Editing a minibinder against a nucleic acid-binding protein

The target is a nucleic acid-binding protein, or possibly one domain of it: MDIYVDASTLIALGTVGELELLLNFDGNVVVPTAVLEEVTTEPARANVDSLLEREDARRSGDRDSFSKYREKAQQILGEESPSGDVVLIETVLWKRDIDTEIAIVSDDRRVRTVAEGLGATVTGTVGVVVRAVHEGLDPSEAKDLIRRIDSRGLHMTGELRETAYRLIDETAKE

The starting binder is: SKKKASEKIEKIEDLLDELENGDGDKEESLKEAEEIFAELVKKNPDAKNPIKIAEELIKDFKSL

The two are predicted to dock like this:
Amino acid sequence: MDIYVDASTLIALGTVGELELLLNFDGNVVVPTAVLEEVTTEPARANVDSLLEREDARRSGDRDSFSKYREKAQQILGEESPSGDVVLIETVLWKRDIDTEIAIVSDDRRVRTVAEGLGATVTGTVGVVVRAVHEGLDPSEAKDLIRRIDSRGLHMTGELRETAYRLIDETAKE
Amino acid sequence: SKKKASEKIEKIEDLLDELENGDGDKEESLKEAEEIFAELVKKNPDAKNPIKIAEELIKDFKSL
Repeated sequence: MDIYVDASTLIALGTVGELELLLNFDGNVVVPTAVLEEVTTEPARANVDSLLEREDARRSGDRDSFSKYREKAQQILGEESPSGDVVLIETVLWKRDIDTEIAIVSDDRRVRTVAEGLGATVTGTVGVVVRAVHEGLDPSEAKDLIRRIDSRGLHMTGELRETAYRLIDETAKE
Repeated sequence: SKKKASEKIEKIEDLLDELENGDGDKEESLKEAEEIFAELVKKNPDAKNPIKIAEELIKDFKSL
């Protein structure tokens, strides 16, 4: 199952140098060109470029022939231009038409709700960190990572941060 | 079956993405993609959505 990642997640993990945590999921990490173009800050962009050199990560090009899916995604999201989020939903739509499983990593509530409603598997930045704990990341290190992500750009609500700490502890006991 | 049709489309998609990332040879990758497409149509002639999506991927392939 390919894993498509939004720009905010790439910025959050890329800024703190932890993009490799995305590789804990089964499948290839895919970054559409439209999403990559929204990653304009350093060091996040340099770290995404390094991630894309790996065999289990790739950039996907624009699907110029898929204009009907793109227009539908724009309509669903209420967006006038083909943003990174539009391309994620475009991809969910055509993958659904061929019964192919897809995962979306996004912290945008609207994107997650739409993608899940269209049949995609969805998670967010917290879910990436929790998966890493399941794969052996130390719970103390994972909580430190949550604090670094929060302090350096993602700006988590207190509720989300407390949920992350609880999930880290629960996952570590499994 | 449907799993085999989607597997063929995923392989065409992978070939396209590899070429867009600077890996492989366009002529060889396109030939392989067209062979996969021909097999998809042969074994799944009534699978309109898979065939249409594979056609669109090959069209984008040729525009590279």

All structures here are computed rather than measured, as is every verdict on whether an edit strengthens, weakens or maintains binding.

The first variant carries p.Leu57Phe in binder helix 3, where leucine rests against target Arg63 and Phe66. The calculation favors it, and it becomes the parent sequence, the base for further edits. Phenylalanine keeps both contacts and also reaches target Trp94, so the larger ring probably fills this partly aromatic site more fully.

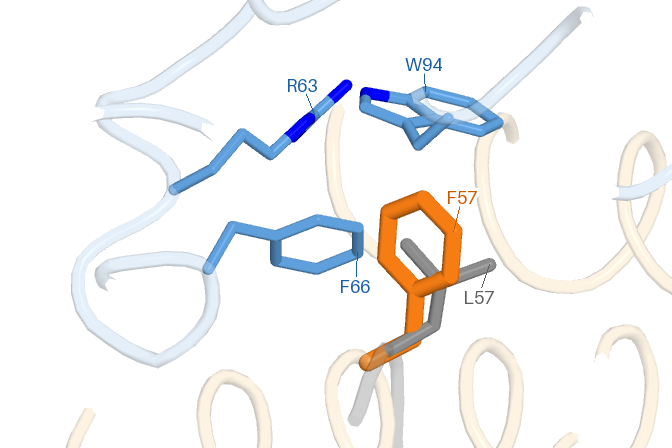
The p.Leu57Phe edit, with the old side chain gray, the new one orange, and target Arg63, Phe66 and Trp94 blue. The close-ups each come from a single predicted structure, whose polar contacts are dashed; some don't hold up in repeat predictions, and the text doesn't count them.

Next, p.Lys48Pro replaces a helix 3 lysine that has no lasting contact with the target. This variant is disfavored and set aside. Proline makes no lasting contact either, so contacts do not explain the result; its constrained backbone may disturb the helix.

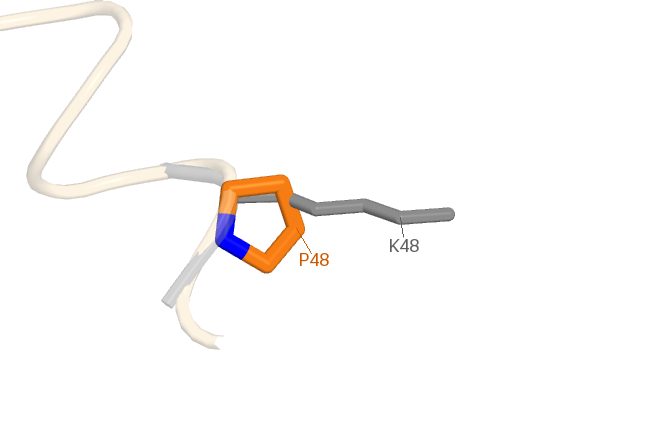
The p.Lys48Pro edit, with no target residue near enough to draw.

In helix 1, p.Glu13Val replaces a glutamate that forms salt bridges with target Arg58, Arg63 and Lys95, hydrogen-bonds to Tyr4, touches Trp94 and lies near the like-charged Asp2. The calculation strongly disfavors it, and Glu13 stays. The binder can no longer be placed reliably, probably because a short, nonpolar valine cannot pair with those positive charges.

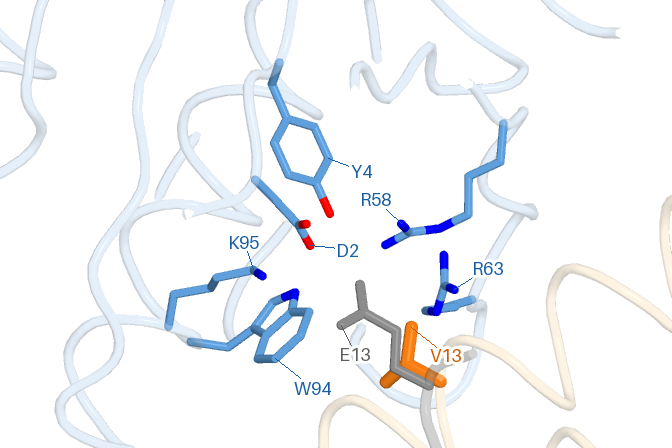
The p.Glu13Val edit among target Tyr4, Arg58, Arg63, Trp94 and Lys95.

The variant p.Glu56Lys + p.Phe57Val changes neighbors in helix 3. Glu56 lies against target Ser65 and Phe66, and Phe57 against target Arg63, Phe66 and Trp94. The pair is heavily disfavored and dropped. No dependable complex emerges, and either the charge reversal or the lost ring could be responsible.

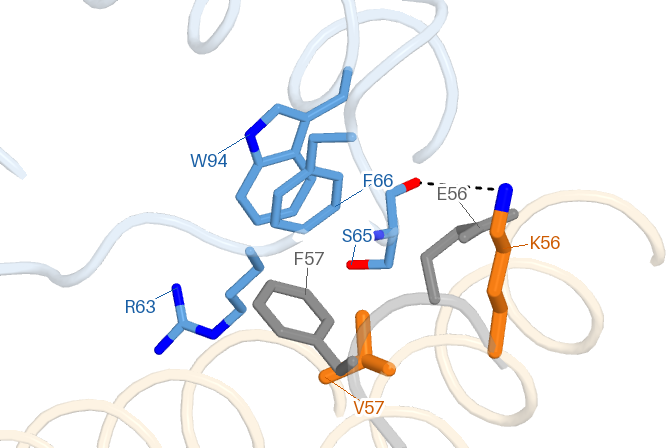
The p.Glu56Lys + p.Phe57Val edits beside target Arg63, Ser65, Phe66 and Trp94.

With p.Lys52Arg + p.Phe57His, the same phenylalanine changes along with a helix 3 lysine close to the like-charged target Lys68. The calculation comes down firmly against this variant, leaving the parent sequence unchanged. Its placement is uncertain. Arginine retains the positive charge and histidine offers a smaller, more polar ring, but their effects cannot be separated.

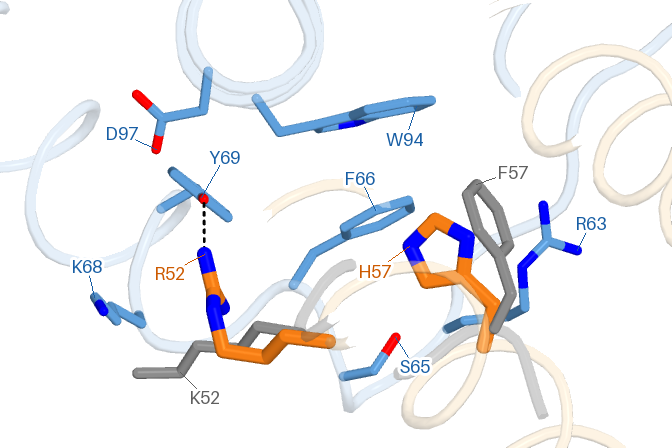
The p.Lys52Arg + p.Phe57His edits near target Arg63, Phe66, Lys68 and Trp94.

The combination p.Asp17Ala + p.Phe57Trp + p.Asp60Glu alters that ring and two aspartates. In helix 1, Asp17 forms salt bridges with target Arg58 and Arg63 and touches Ser60. In helix 3, Asp60 nestles against target Arg63 and Ser65, hydrogen-bonding to the serine's side chain and backbone. Strongly disfavored, the variant is discarded. It has no trustworthy docked arrangement, which could reflect lost charge pairing, crowding by larger side chains, or both.

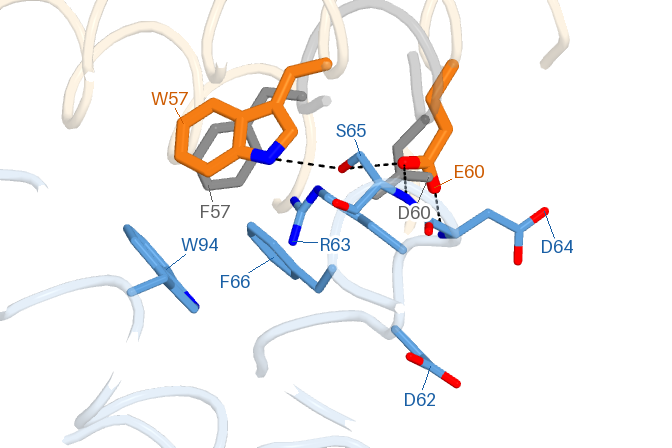
The p.Phe57Trp + p.Asp60Glu edits with target Arg63, Ser65, Phe66 and Trp94.

The edit p.Ile53Leu acts where helix 3 meets target Phe66, Tyr69, Trp94 and Ile98. It is disfavored by a wide margin, so Ile53 remains. The model cannot settle on a binding position. Since leucine is similarly large and hydrophobic, this patch probably depends on isoleucine's particular branching.

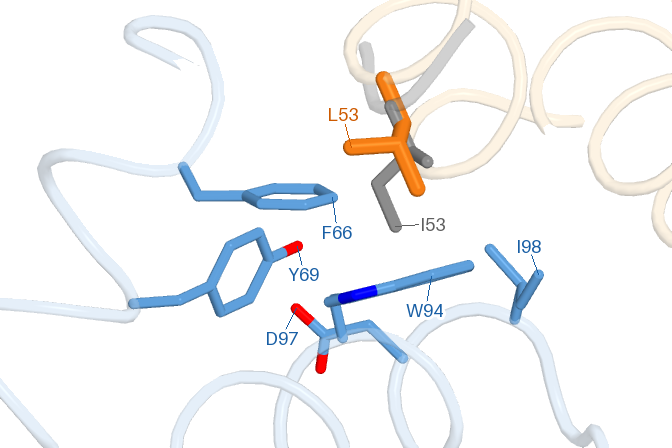
The p.Ile53Leu edit among target Phe66, Tyr69, Trp94 and Ile98.

Along helix 1, p.Glu13Leu + p.Asp17Thr + p.Glu20Asn replaces two partners of target Arg58 and Arg63, plus Glu20, which makes backbone-mediated hydrogen bonds with target Arg59 and Gly61. The calculation strongly disfavors the set, and none is kept. No reliable interface is predicted. Removing so much negative charge opposite the arginines is a likely cause, though no single edit can be blamed.

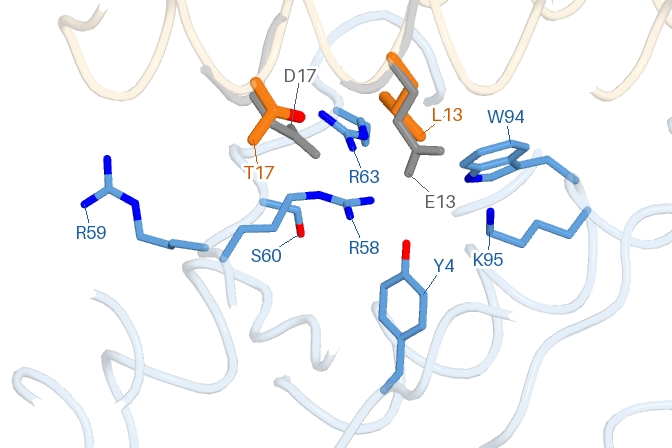
The p.Glu13Leu + p.Asp17Thr edits, overlaid on the parent's pose, near target Tyr4, Arg58 and Arg63.

On its own, p.Asp60Glu lengthens the binder side chain that sits against target Arg63 and Ser65. It is sharply disfavored, and aspartate stays. Glutamate keeps the hydrogen bonds to Ser65 and adds one to the backbone of target Asp64, but no longer fits snugly against the serine. Binder Glu13 also loses its salt bridge to target Arg63. The extra length may unsettle the surrounding network despite the unchanged charge.

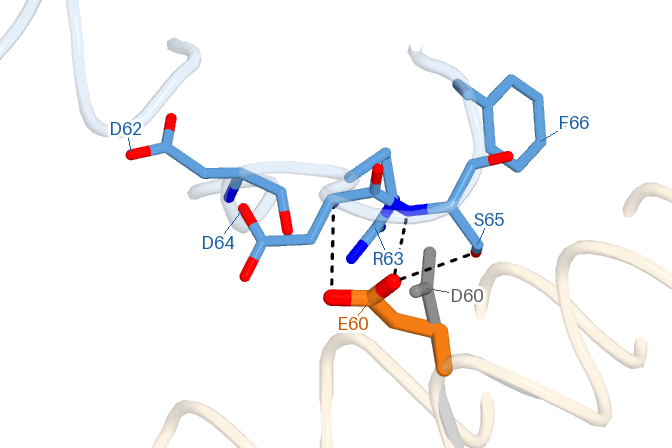
The p.Asp60Glu edit beside target residues Asp62 through Phe66.

In p.Leu16Glu + p.Asn21Tyr + p.Glu56Ser, the first two edits fall in helix 1, where Leu16 only grazes target Arg63 and Asn21 hydrogen-bonds to target Arg59. Binder Glu56 adjoins target Ser65 and Phe66. The calculation greatly favors the parent sequence, which stands. The variant's orientation is unresolved, leaving no contacts to explain the loss.

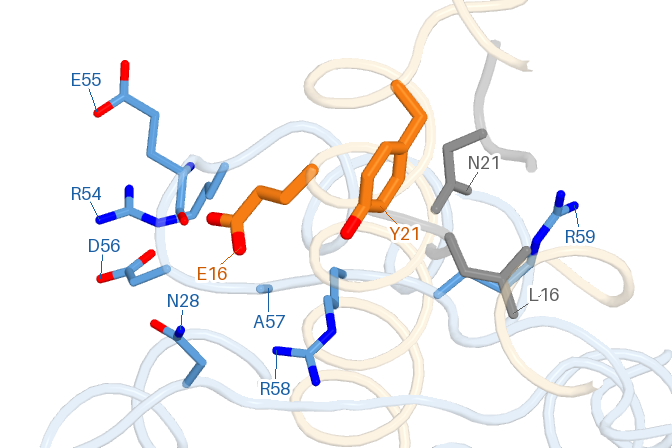
The p.Leu16Glu + p.Asn21Tyr edits, overlaid on the parent's pose, near target Asn28, Arg58 and Arg59.

The edit p.Phe57Tyr adds a hydroxyl to the binder ring lying against target Arg63, Phe66 and Trp94. The variant is strongly disfavored, and Phe57 is retained. No convincing bound structure results. The site may lack either room or a hydrogen-bond partner for the hydroxyl.

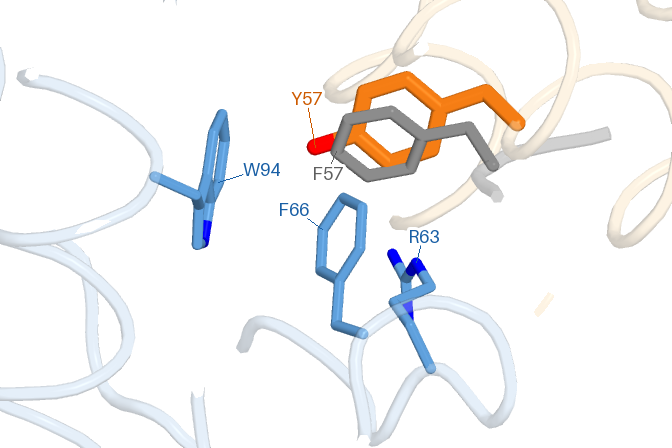
The p.Phe57Tyr edit with target Arg63, Phe66 and Trp94.

Back in helix 1, p.Ile9Leu changes a residue touching target Ile98. The calculation disfavors it, so Ile9 stays. Leucine still meets Ile98, but binder Glu13 loses its hydrogen bond to target Tyr4, suggesting that the altered branching shifts how the helix sits.

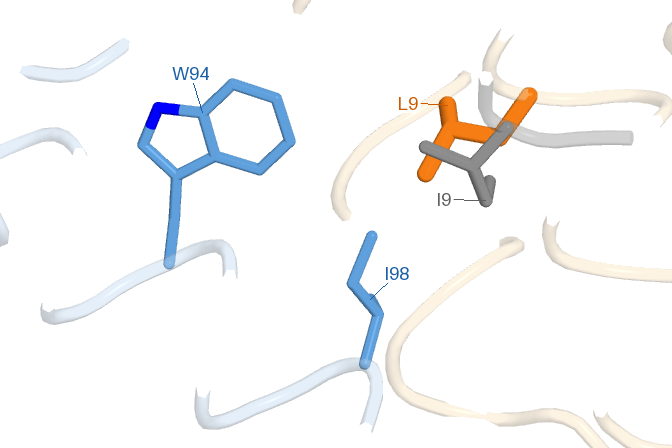
The p.Ile9Leu edit beside target Trp94 and Ile98.

The variant p.Phe57Met + p.Asp60Asn replaces the ring beside target Arg63, Phe66 and Trp94 and the aspartate bonded to target Ser65. It is heavily disfavored and not adopted. Met57 loses contact with Arg63, while Asn60 hydrogen-bonds to the backbone of target Asp62, Asp64 and Ser65. Binder Ser6 gains a hydrogen bond to target Ile98, and binder Glu56 trades close packing with Ser65 for a backbone hydrogen bond. The new bonds apparently cannot offset losing the ring, the charge, or both.

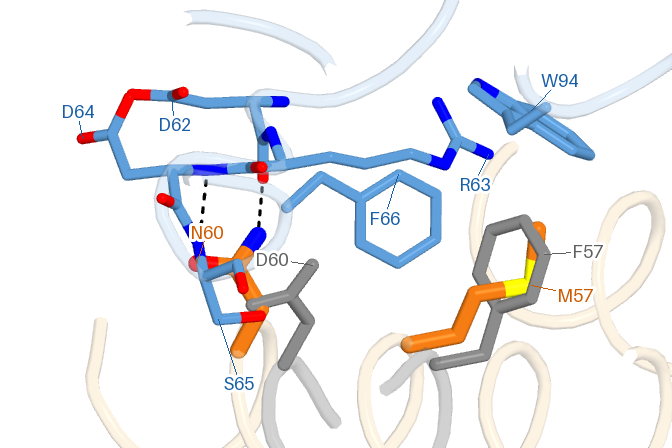
The p.Phe57Met + p.Asp60Asn edits with target Asp62 through Phe66 and Trp94.

With p.Asp14Glu + p.Pro50Tyr, the edits fall on a helix 1 aspartate paired with target Arg58 and a helix 3 proline touching target Ile98. The calculation favors this variant, and both edits join the parent sequence. Glu14 only brushes target Asn28 and Arg58, whereas Tyr50 lies against Ile98 and hydrogen-bonds to its backbone and to target Asp99. Binder Ser6 also bonds to the Ile98 backbone, although binder Glu10 now approaches the like-charged target Asp2. The tyrosine's contacts offer a plausible explanation, but neither edit is tested alone.

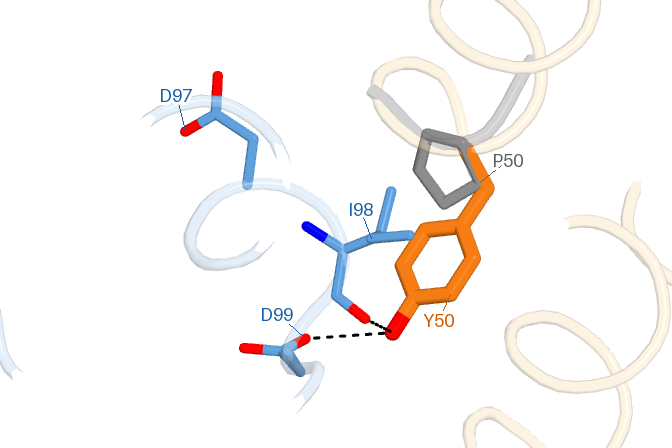
The p.Pro50Tyr edit beside target Asp97, Ile98 and Asp99.

In helix 3, p.Asn49Tyr + p.Glu56Leu + p.Lys59Leu replaces an asparagine touching target Asp97, a glutamate against target Ser65 and Phe66, and a lysine against that same serine. The set is strongly disfavored and left behind. With no credible model of the complex, the cause is unclear.

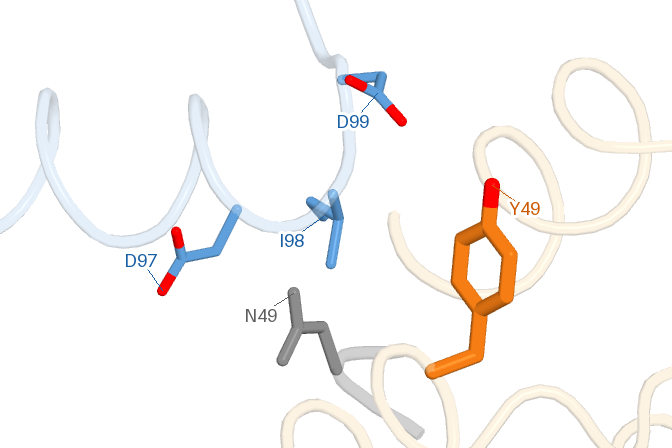
The p.Asn49Tyr edit, overlaid on the parent's pose, near target Asp97, Ile98 and Asp99.

Taken alone, p.Glu56Leu changes just the glutamate against target Ser65 and Phe66. It is favored and carried forward. Leucine touches the same residues, so its advantage may be a nonpolar surface better suited to Phe66. The preceding loss therefore probably involves the edit at position 49, the one at 59, or the combination.

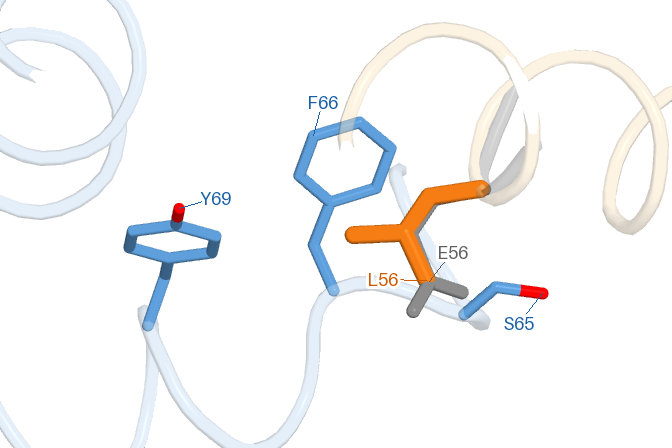
The p.Glu56Leu edit with target Ser65, Phe66 and Tyr69.

The variant p.Lys2Met + p.Glu10Leu + p.Asn49Lys spans helices 1 and 3. Lys2 forms a salt bridge with target Asp99, Glu10 skims target Thr100, and Asn49 touches target Asp97. The calculation favors it, and all three edits are kept. Met2 has no persistent contact, Leu10 settles against target Trp94 and Thr100, and Lys49 adds a salt bridge to Asp97. The new packing and charge pairing may together outweigh the lost bridge.

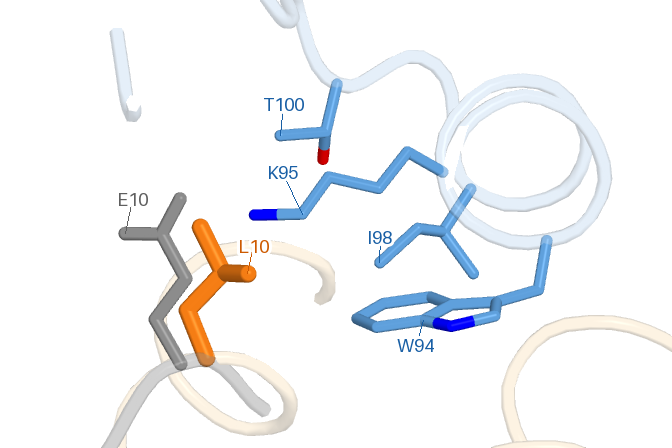
The p.Glu10Leu edit among target Trp94, Lys95, Ile98 and Thr100.

This last variant is the best overall, strongly favored over the start and with a confidently predicted interface. It carries p.Lys2Met + p.Glu10Leu + p.Asp14Glu + p.Asn49Lys + p.Pro50Tyr + p.Glu56Leu + p.Leu57Phe.

Its sequence is: SMKKASEKILKIEELLDELENGDGDKEESLKEAEEIFAELVKKNPDAKKYIKIAELFIKDFKSL

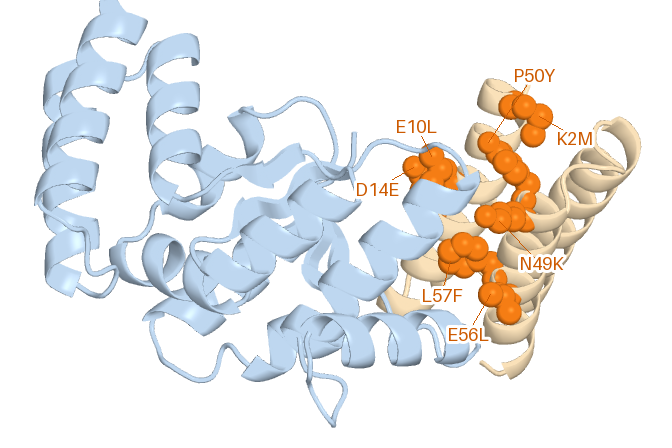
The final complex, with the target pale blue, the binder pale orange, and side chains that differ from the start as orange spheres.

Against this target, the predictions favor a binder that pairs an acidic stretch on helix 1 with a closely fitted hydrophobic face on helix 3. Binder Glu13, Asp17 and Glu20 meet the positive patch around target Arg58 and Arg63, with the most direct evidence for Glu13. Around target Phe66 and Trp94, the preferred binder residues are isoleucine at 53, leucine at 56 and phenylalanine at 57. A short aspartate at 60 suits the target loop around Ser65, and isoleucine at 9 suits target Ile98. Binder Leu10, Lys49 and Tyr50 extend the interface along target Asp97 to Thr100, though each is favored only as part of a group.

The predictions argue against valine at binder position 13, proline at 48 and tyrosine at 57; every combination that replaces Phe57 also fares far worse. They also warn against assuming that similar side chains are interchangeable: leucine at 9 or 53 and glutamate at 60 preserve the chemistry but change the shape, and each weakens predicted binding.